The starting design is a 120-residue nanobody (VHH) against the probable 5-hydroxyisourate hydrolase R09H10.3 from Rhabditomorpha.

Target sequence: MNKFSLFFALTATLMTITESAVPTASISAHVLDISGGSPAGGVQILAYIQQNDDWTKIGSEFTQDNGRVDWVSPDFTLIPGTYRLVYITEPYYKAKNVESFYPYVEVVFNIRDATQHYHVPLTLSPWGYSTYRGS

Starting design: QVQLVESGGALVQPGGSLRLSCAASGFTFSTSDMSWYRQAPGKEREWVAAIITINNFKSYEDSVKGRFTISRDDARNTVYLQMNSLKPEDTAVYYCARADKSGDRRLLYWGQGTQVTVSS

Predicted starting complex, target first:
Amino acid sequence: MNKFSLFFALTATLMTITESAVPTASISAHVLDISGGSPAGGVQILAYIQQNDDWTKIGSEFTQDNGRVDWVSPDFTLIPGTYRLVYITEPYYKAKNVESFYPYVEVVFNIRDATQHYHVPLTLSPWGYSTYRGS
Amino acid sequence: QVQLVESGGALVQPGGSLRLSCAASGFTFSTSDMSWYRQAPGKEREWVAAIITINNFKSYEDSVKGRFTISRDDARNTVYLQMNSLKPEDTAVYYCARADKSGDRRLLYWGQGTQVTVSS
């Protein structure tokens, strides 16, 4: 390799050393108390990722007054895998003096693309709930 | 500025081994989560492996589990991917990636990649 080819190769390498960035996966959640038509603040949400047929805890956050958690696992870099959110709903209804069928609600889902945002809402009532992949 | 430079890609026969390296700069390496991705021609970029500082664990995509090993050397600001028992379906450009957890926007950075070709 002549010296000119070496300089070109080094220059090309330096010119190709550039950062390339995309959003990492993030998981947000929302709890709506459909029985009163209001957000459910102060609900604890536990987050887990599955590893070797076991669950590793990766977060514990409380919903804000607007019923939302922007990052269920703020200190864990999300990667592809199977995740589980546990919404600790019973204390919310006990504080309202309302009996509820559910001690908590679990939602298990897969993330295959670590560059997307995932929103996991829970519409909640004392005797029923629904969930879906939101936006 | 964040810089990630992958190296070690080569042409190798099926059953062979390669060790990929990723030199990192422009961020605090020892507290950063690192991963490897790959992209075969005509396919979407896919995750291969990660090494996560929280909970001190390594994770692998199913098709490489048992064959690939991710590791890091914090003194050299380098992450590695040891690839054993290589198969033609491992042919791809391999990218090292860093997750930035600072600020409101969580970003995944990666470099230009290194070509691995597995063929007889």
């Amino acid at each position: 390799m002549n010296k000119f080819s070496l300089f070109f190769a080094l220059t090309a390498t330096l010119m190709t050393i550039t950062e390339s960035a995309v959003p990492t996966a993030s998981i947000s959640a929302h709890v709506l108390d459909i029985s009163g038509g209001s957000p459910a603040g102060g609900v604890q949400i536990l987050a887990y990722i599955q590893q070797n047929d076991d669950w590793t805890k990766i977060g514990s956050e409380f919903t804000q007054d607007n019923g939302r958690v922007d990052w269920v696992s703020p200190d864990f870099t999300l990667i592809p895998g199977t995740y589980r959110l546990v919404y600790i709903t019973e204390p919310y209804y006990k504080a309202k003096n309302v009996e509820s069928f559910y001690p908590y609600v679990e939602v298990v889902f897969n993330i295959r693309d670590a560059t997307q945002h995932y929103h996991v809402p829970l519409t909640l009532s004392p005797w029923g709930y629904s969930t879906y992949r939101g936006s | 500025q964040v810089q990630l430079v992958e190296s070690g890609g080569a042409l190798v026969q099926p059953g062979g081994s390669l060790r990929l390296s990723c030199a990192a700069s422009g961020f605090t390496f020892s507290t950063s989560d690192m991963s490897w991705y790959r992209q075969a021609p005509g396919k979407e970029r896919e995750w291969v492996a990660a090494i996560i500082t929280i909970n001190n664990f390594k994770s692998y995509e199913d098709s490489v589990k048992g064959r690939f090993t991710i590791s890091r050397d914090d003194a050299r600001n380098t992450v590695y991917l040891q690839m054993n028992s290589l198969k033609p379906e491992d042919t791809a450009v391999y990218y090292c990636a860093r997750a930035d957890k600072s600020g409101d926007r969580r970003l995944l950075y990666w470099g230009q990649g290194t070509q691995v070709t597995v063929s007889s």

All structures here are modelled, and every effect on binding is predicted from scoring them, not measured. Residues are numbered sequentially along each chain, not by an antibody scheme.

The binder gathers around the target loop from Pro74 to Pro80. Its Asp33 and Ala99 meet target Thr77, while its Trp47, Ile52 and Ile54 cover neighbouring loop residues. CDR2 also reaches target Ile49 and Gln51 on a strand, and the end of CDR3 and nearby framework lie along the target's Thr16 to Thr24. This design is the first reference, the running best against which each round is judged.

## Round 1: I54V and N55D

In CDR2, Ile54 rests against target Asp75, and Asn55 grazes target Thr56 and Lys57. The two substitutions together are far inferior by the score. The variant has no reliable pose. A shorter side chain at 54 or a new negative charge near Asp75 could be responsible, but their effects cannot be separated.

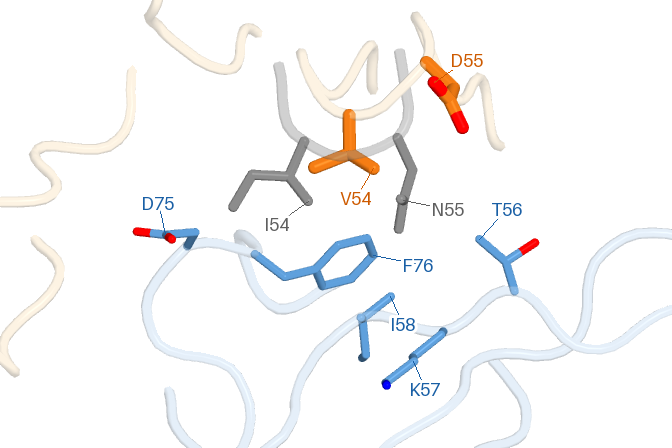
I54V and N55D near target Thr56, Lys57 and Asp75, with old side chains gray, new ones orange and target residues blue. These views use one predicted model apiece and draw its polar contacts as dashes; the text counts only contacts that most of the models share.

## Round 2: Y109R

Tyr109 in CDR3 lies against target Glu19 and Ala21. Arginine here is predicted to weaken binding. Although it could in principle pair with Glu19, no dependable pose emerges, so perhaps this stretch suits a flat ring better than a flexible, charged chain.

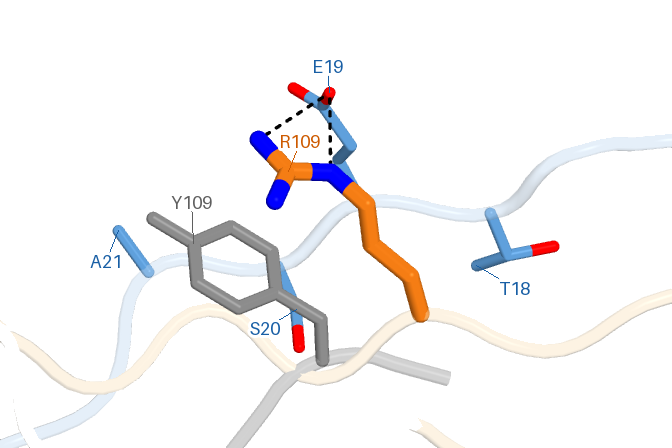
Y109R beside target residues Thr18 to Ala21.

## Round 3: R106Q

Arg106 in CDR3 touches target Thr24, Trp71 and Pro74, pairs its backbone with that of Thr24, and hydrogen-bonds to the Pro74 backbone. Glutamine is about level by the score and is not adopted. It bonds to the target's Leu78 backbone instead, while binder Lys101 gains target Trp71 and binder Leu107 loses target Ala21. The gains and losses seem to cancel.

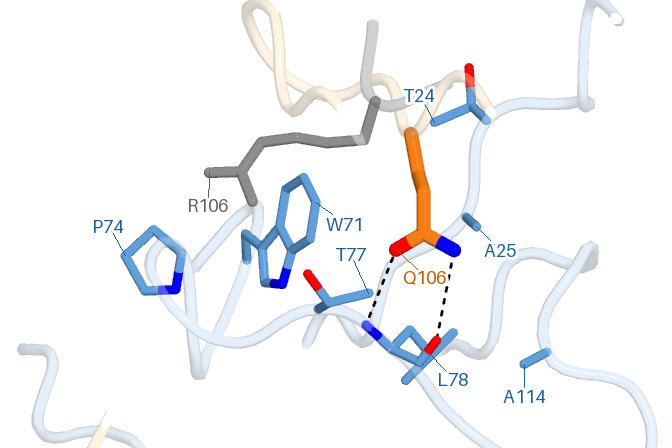
R106Q among target Thr24, Trp71, Pro74 and Leu78.

## Round 4: K58I and L107R

Lys58 in CDR2 bonds through its backbone to target Gln51, and Leu107 in CDR3 sits on target Ala21. The pair is superior by the score and both enter the reference.

Each new residue keeps its predecessor's contact. Binder Ile52 now reaches target Ile79, while Leu108 loses its packing against target Val22 and Trp110 loses a hydrogen bond to target Ser20. These shifts do not clearly explain the gain, and neither substitution can be credited alone.

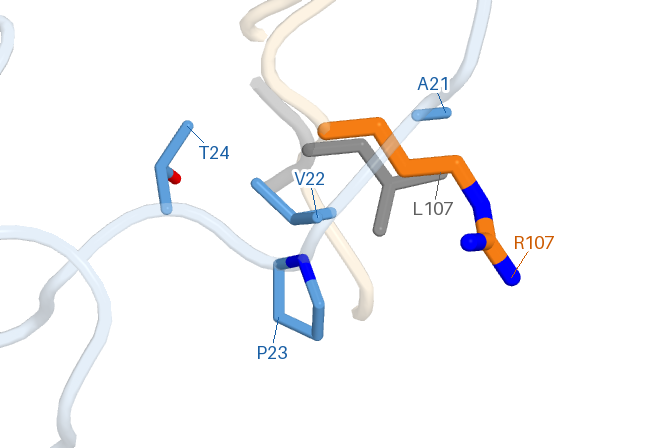
L107R beside target residues Ala21 to Thr24.

## Round 5: K101V and L108E

In CDR3, Lys101 leans on target Asp75 and bonds to its backbone. Leu108 touches target Thr24 and shares a backbone hydrogen bond with target Val22. Predicted binding weakens sharply, and the variant cannot be placed with confidence. Plausibly, valine removes a useful amine beside an acidic residue, or glutamate puts charge where a nonpolar group fits better.

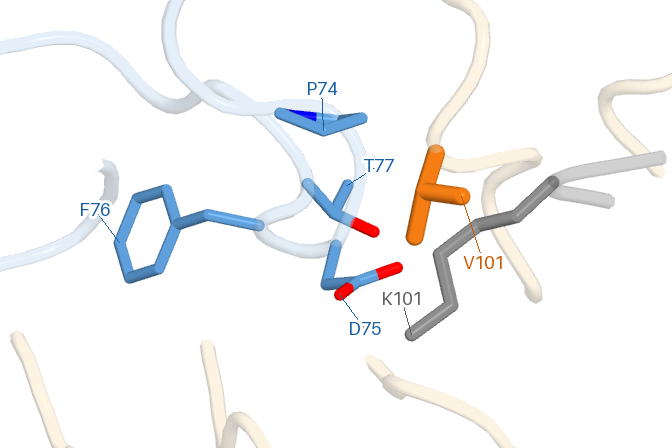
K101V near target Asp75 and Thr77, with the variant laid onto the earlier design's pose.

## Round 6: R106Q

With Ile58 and Arg107 in the binder, Arg106 still contacts target Trp71 and Pro74 and bonds to the backbones of Thr24 and Pro74. This time glutamine is predicted to strengthen binding, and it is carried forward.

Gln106 pairs backbones with target Ala25, fits against Trp71, Thr77 and Leu78, and bonds to the Leu78 backbone. Binder Lys101 trades its bond to the target's Asp75 backbone for one to Thr77 and gains Trp71 and Phe76. Binder Asp33 loses a bond to the Thr77 backbone, and Ile54 leaves Phe76. Glutamine appears to bridge two target segments, and the contrast with round 3 suggests that its value depends on the surrounding binder sequence.

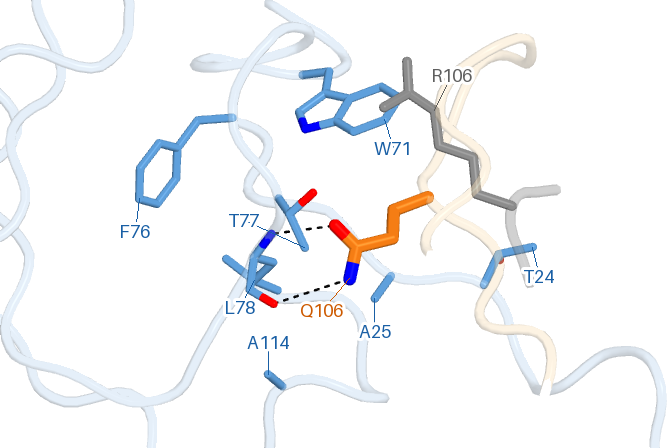
R106Q among target Ala25, Trp71, Thr77 and Leu78.

## Round 7: D33G and A99S

Asp33 in CDR1 and Ala99 in CDR3 both touch target Thr77, and the aspartate hydrogen-bonds to it. By the score, this variant is greatly inferior.

Ser99 makes its own bond to Thr77, but Gly33 hardly reaches it and the pose moves. Binder Ile54 gains target Ile58 and Phe76, whereas Ile52 loses target Ile79 and Lys101 loses target Trp71 and Phe76. A bond from another position apparently cannot stand in for the original arrangement.

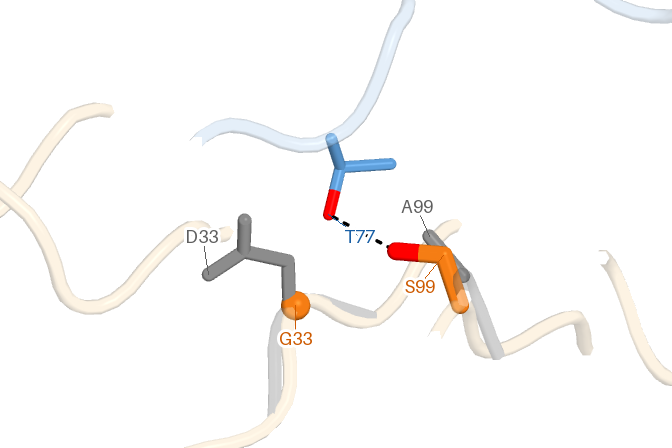
D33G and A99S around target Thr77, with the old binder laid onto the new pose.

## Round 8: R107H

In the current reference, Arg107 lies against target Thr24. Histidine is inferior by the score. Its ring contacts target Val22 instead, and the loss of arginine's reach or charge may be the cost.

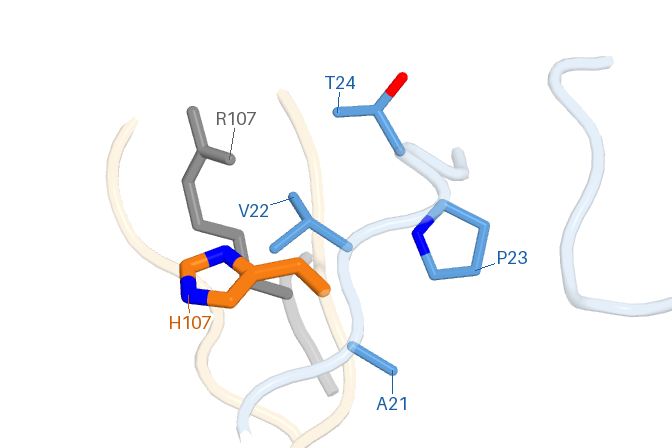
R107H beside target Val22 and Thr24.

## Round 9: R107Q and Y109L

Arg107 contacts target Thr24, while Tyr109 now only brushes target Ala21. Replacing both is expected to weaken binding. Gln107 scarcely meets Thr24, and Leu109 finds no lasting partner. Other CDR3 contacts rearrange, with Asp104 approaching target Asp70, Lys101 leaving target Phe76 and Arg105 leaving target Ser26. The smaller side chains may support the loop less well, though their shares are unknown.

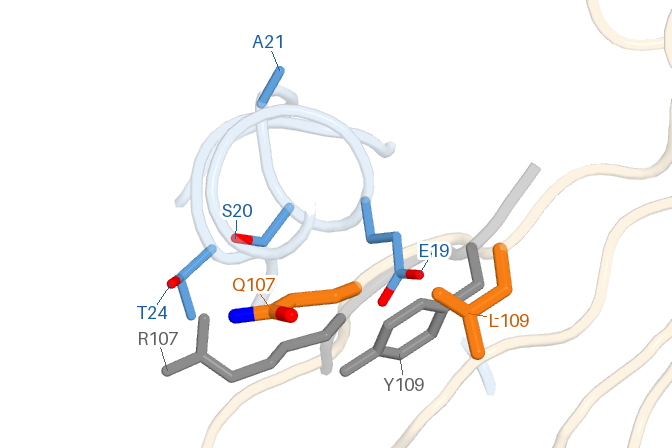
R107Q and Y109L near target Glu19, Ala21 and Thr24.

## Round 10: N55H and F57L

Asn55 skims target Thr56, Lys57 and Phe76, and its CDR2 neighbour Phe57 spans target Ile49, Gln51, Thr56, Phe76 and Ile79. The result is inferior to the reference by the score. His55 settles against target Ile58 and Phe76, but Leu57 keeps only Gln51. Losing the broad aromatic cover probably outweighs whatever histidine adds.

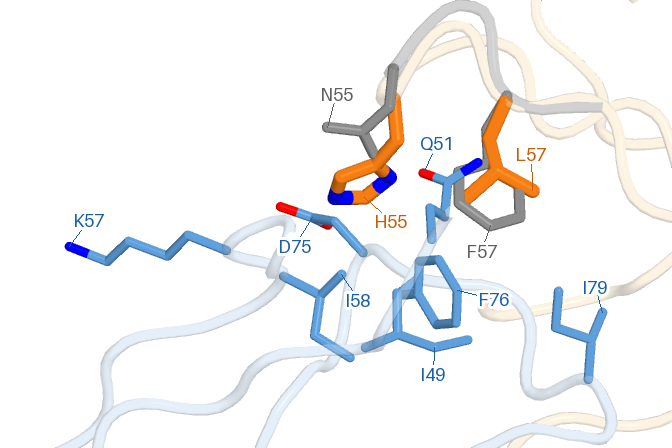
N55H and F57L near target Ile49, Gln51, Ile58 and Phe76, with the old binder laid onto the new pose.

## Round 11: I52Y

Ile52 in CDR2 nestles against target Phe76, Thr77 and Ile79. Tyrosine is predicted to weaken binding severely. No trustworthy pose remains, and the likely reason is that a long ring with a polar tip does not fit this central, largely nonpolar spot.

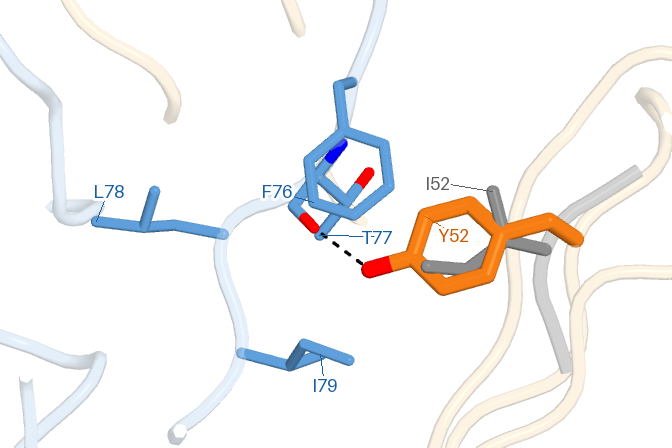
I52Y against target residues Phe76 to Ile79.

## Round 12: D33L

Asp33, which touches and hydrogen-bonds to target Thr77, now changes alone. Leucine is far inferior by the score, and the binder's placement becomes uncertain. Leucine has a similar branched shape but, like glycine, no side-chain acceptor, which points to the polar interaction as the important feature.

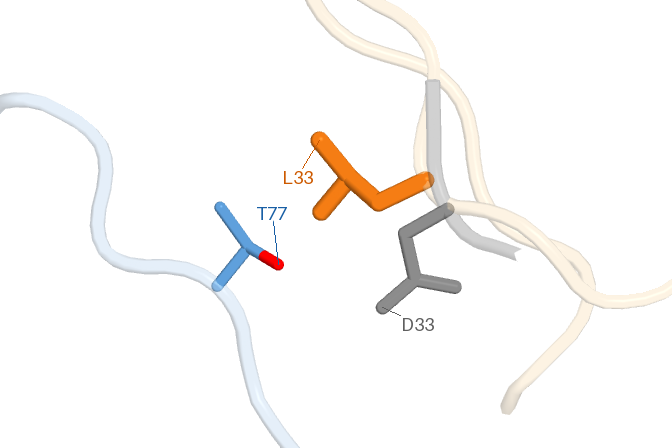
D33L next to target Thr77.

## Round 13: L108F

Leu108 now makes only glancing contact with target Ala21, Val22 and Thr115. With phenylalanine, predicted binding weakens. The ring presses on target Val22, Ala114 and Thr115, and binder Tyr109 regains target Glu19, so the contacts do not explain the decline.

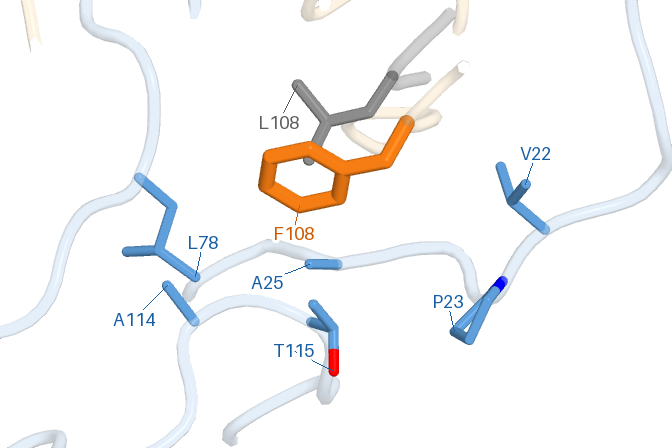
L108F near target Val22, Ala114 and Thr115.

## Round 14: R105N

Arg105 in CDR3 runs along target Thr24, Ala25 and Ser26 to His117, where it forms a hydrogen bond. Asparagine proves inferior by the score. It retains only Thr24, which binder Arg107 no longer touches, and is probably too short to reach His117.

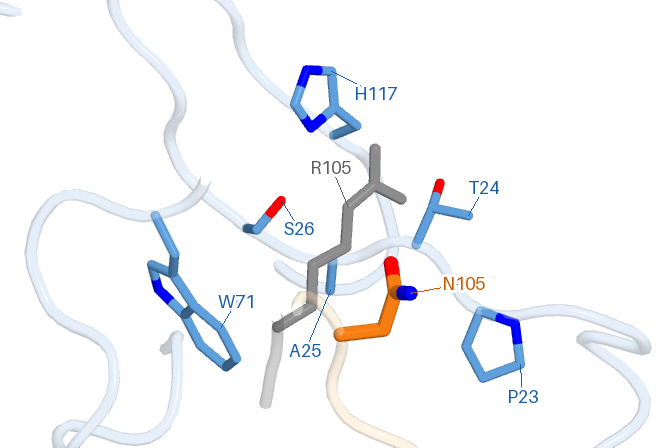
R105N near target Thr24, Ala25, Ser26 and His117.

## Round 15: D104G

Asp104 in CDR3 has only marginal contact with target Trp71. Glycine is predicted to strengthen binding and joins the reference. It is just as peripheral, while Gln106 gains packing against target Ala25 and loses Thr77, and Lys101 leaves target Phe76. The contacts offer no clear cause. Glycine may ease the loop's turn or remove an unfavourable charge near target Asp70.

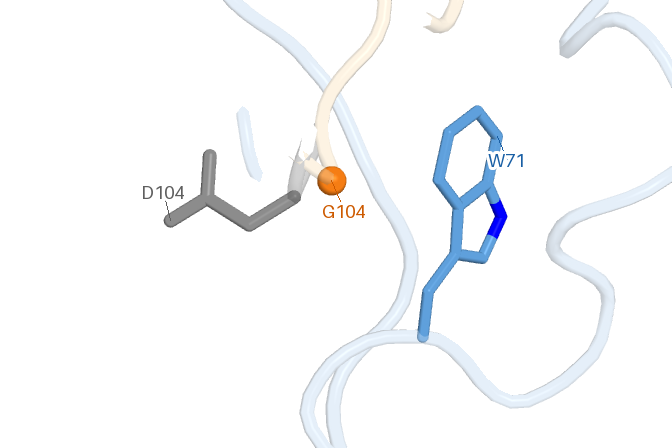
D104G beside target Trp71.

## Round 16: R105Y and Q106F

Arg105 contacts target Thr24 and Ala25 and bonds to His117. Gln106 sits against target Ala25, Trp71 and Leu78, bonding to the backbones of Ala25 and Leu78. The aromatic pair is far inferior by the score and yields no convincing pose. Rigid rings may crowd the site, and phenylalanine cannot make glutamine's side-chain hydrogen bonds.

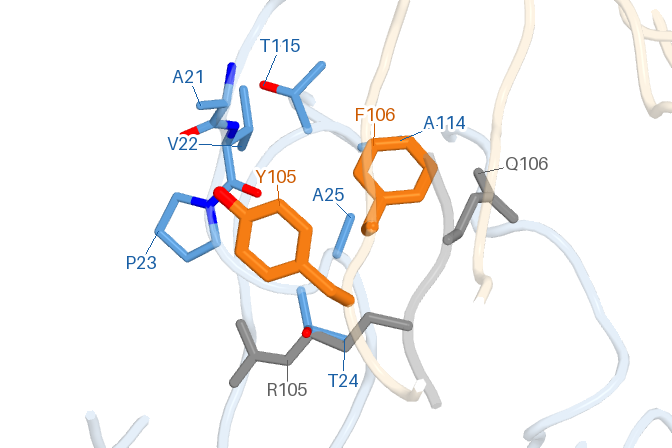
R105Y and Q106F near target Thr24, Ala25, Ala114 and Thr115.

## The final design and what the target favours

The best design is the reference from round 15, carrying K58I, D104G, R106Q and L107R. It is far superior to the start by the score, and its interface is predicted with moderate confidence.

Final design: QVQLVESGGALVQPGGSLRLSCAASGFTFSTSDMSWYRQAPGKEREWVAAIITINNFISYEDSVKGRFTISRDDARNTVYLQMNSLKPEDTAVYYCARADKSGGRQRLYWGQGTQVTVSS

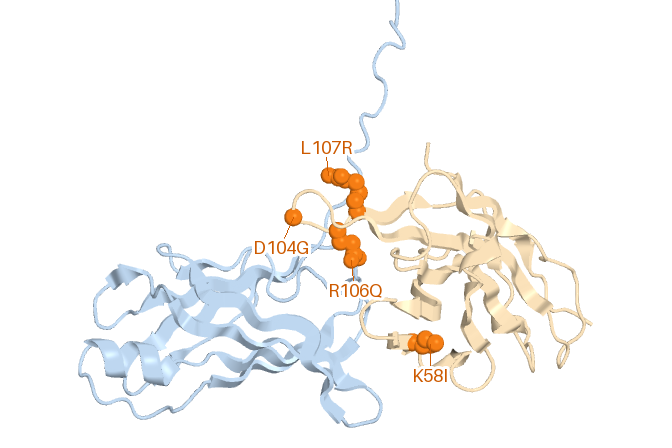
The whole final complex, with the target pale blue, the binder pale orange and side chains that differ from the start as orange spheres.

The predictions favour a binder centred on target Thr77, with a hydrogen-bond acceptor such as aspartate at binder position 33, supported by Ala99 and Lys101. Around this polar centre they favour nonpolar cover for target Phe76 and Ile79, with a compact aliphatic residue at binder position 52 and, probably, an aromatic one at 57. Framework Trp47 adds to that cover but is untested.

In CDR3, the preference is for a long hydrogen-bonding side chain at 105 to reach target His117, glutamine at 106 to link the target's Ala25 and Leu78 backbones, glycine over aspartate at 104, and arginine at 107. The predictions argue against removing polarity at 33, enlarging 52 or 108, shortening 105, putting arginine at 109, or placing rings at both 105 and 106. Acidic residues at 55 and 108 also deserve caution, although each appears only alongside another substitution.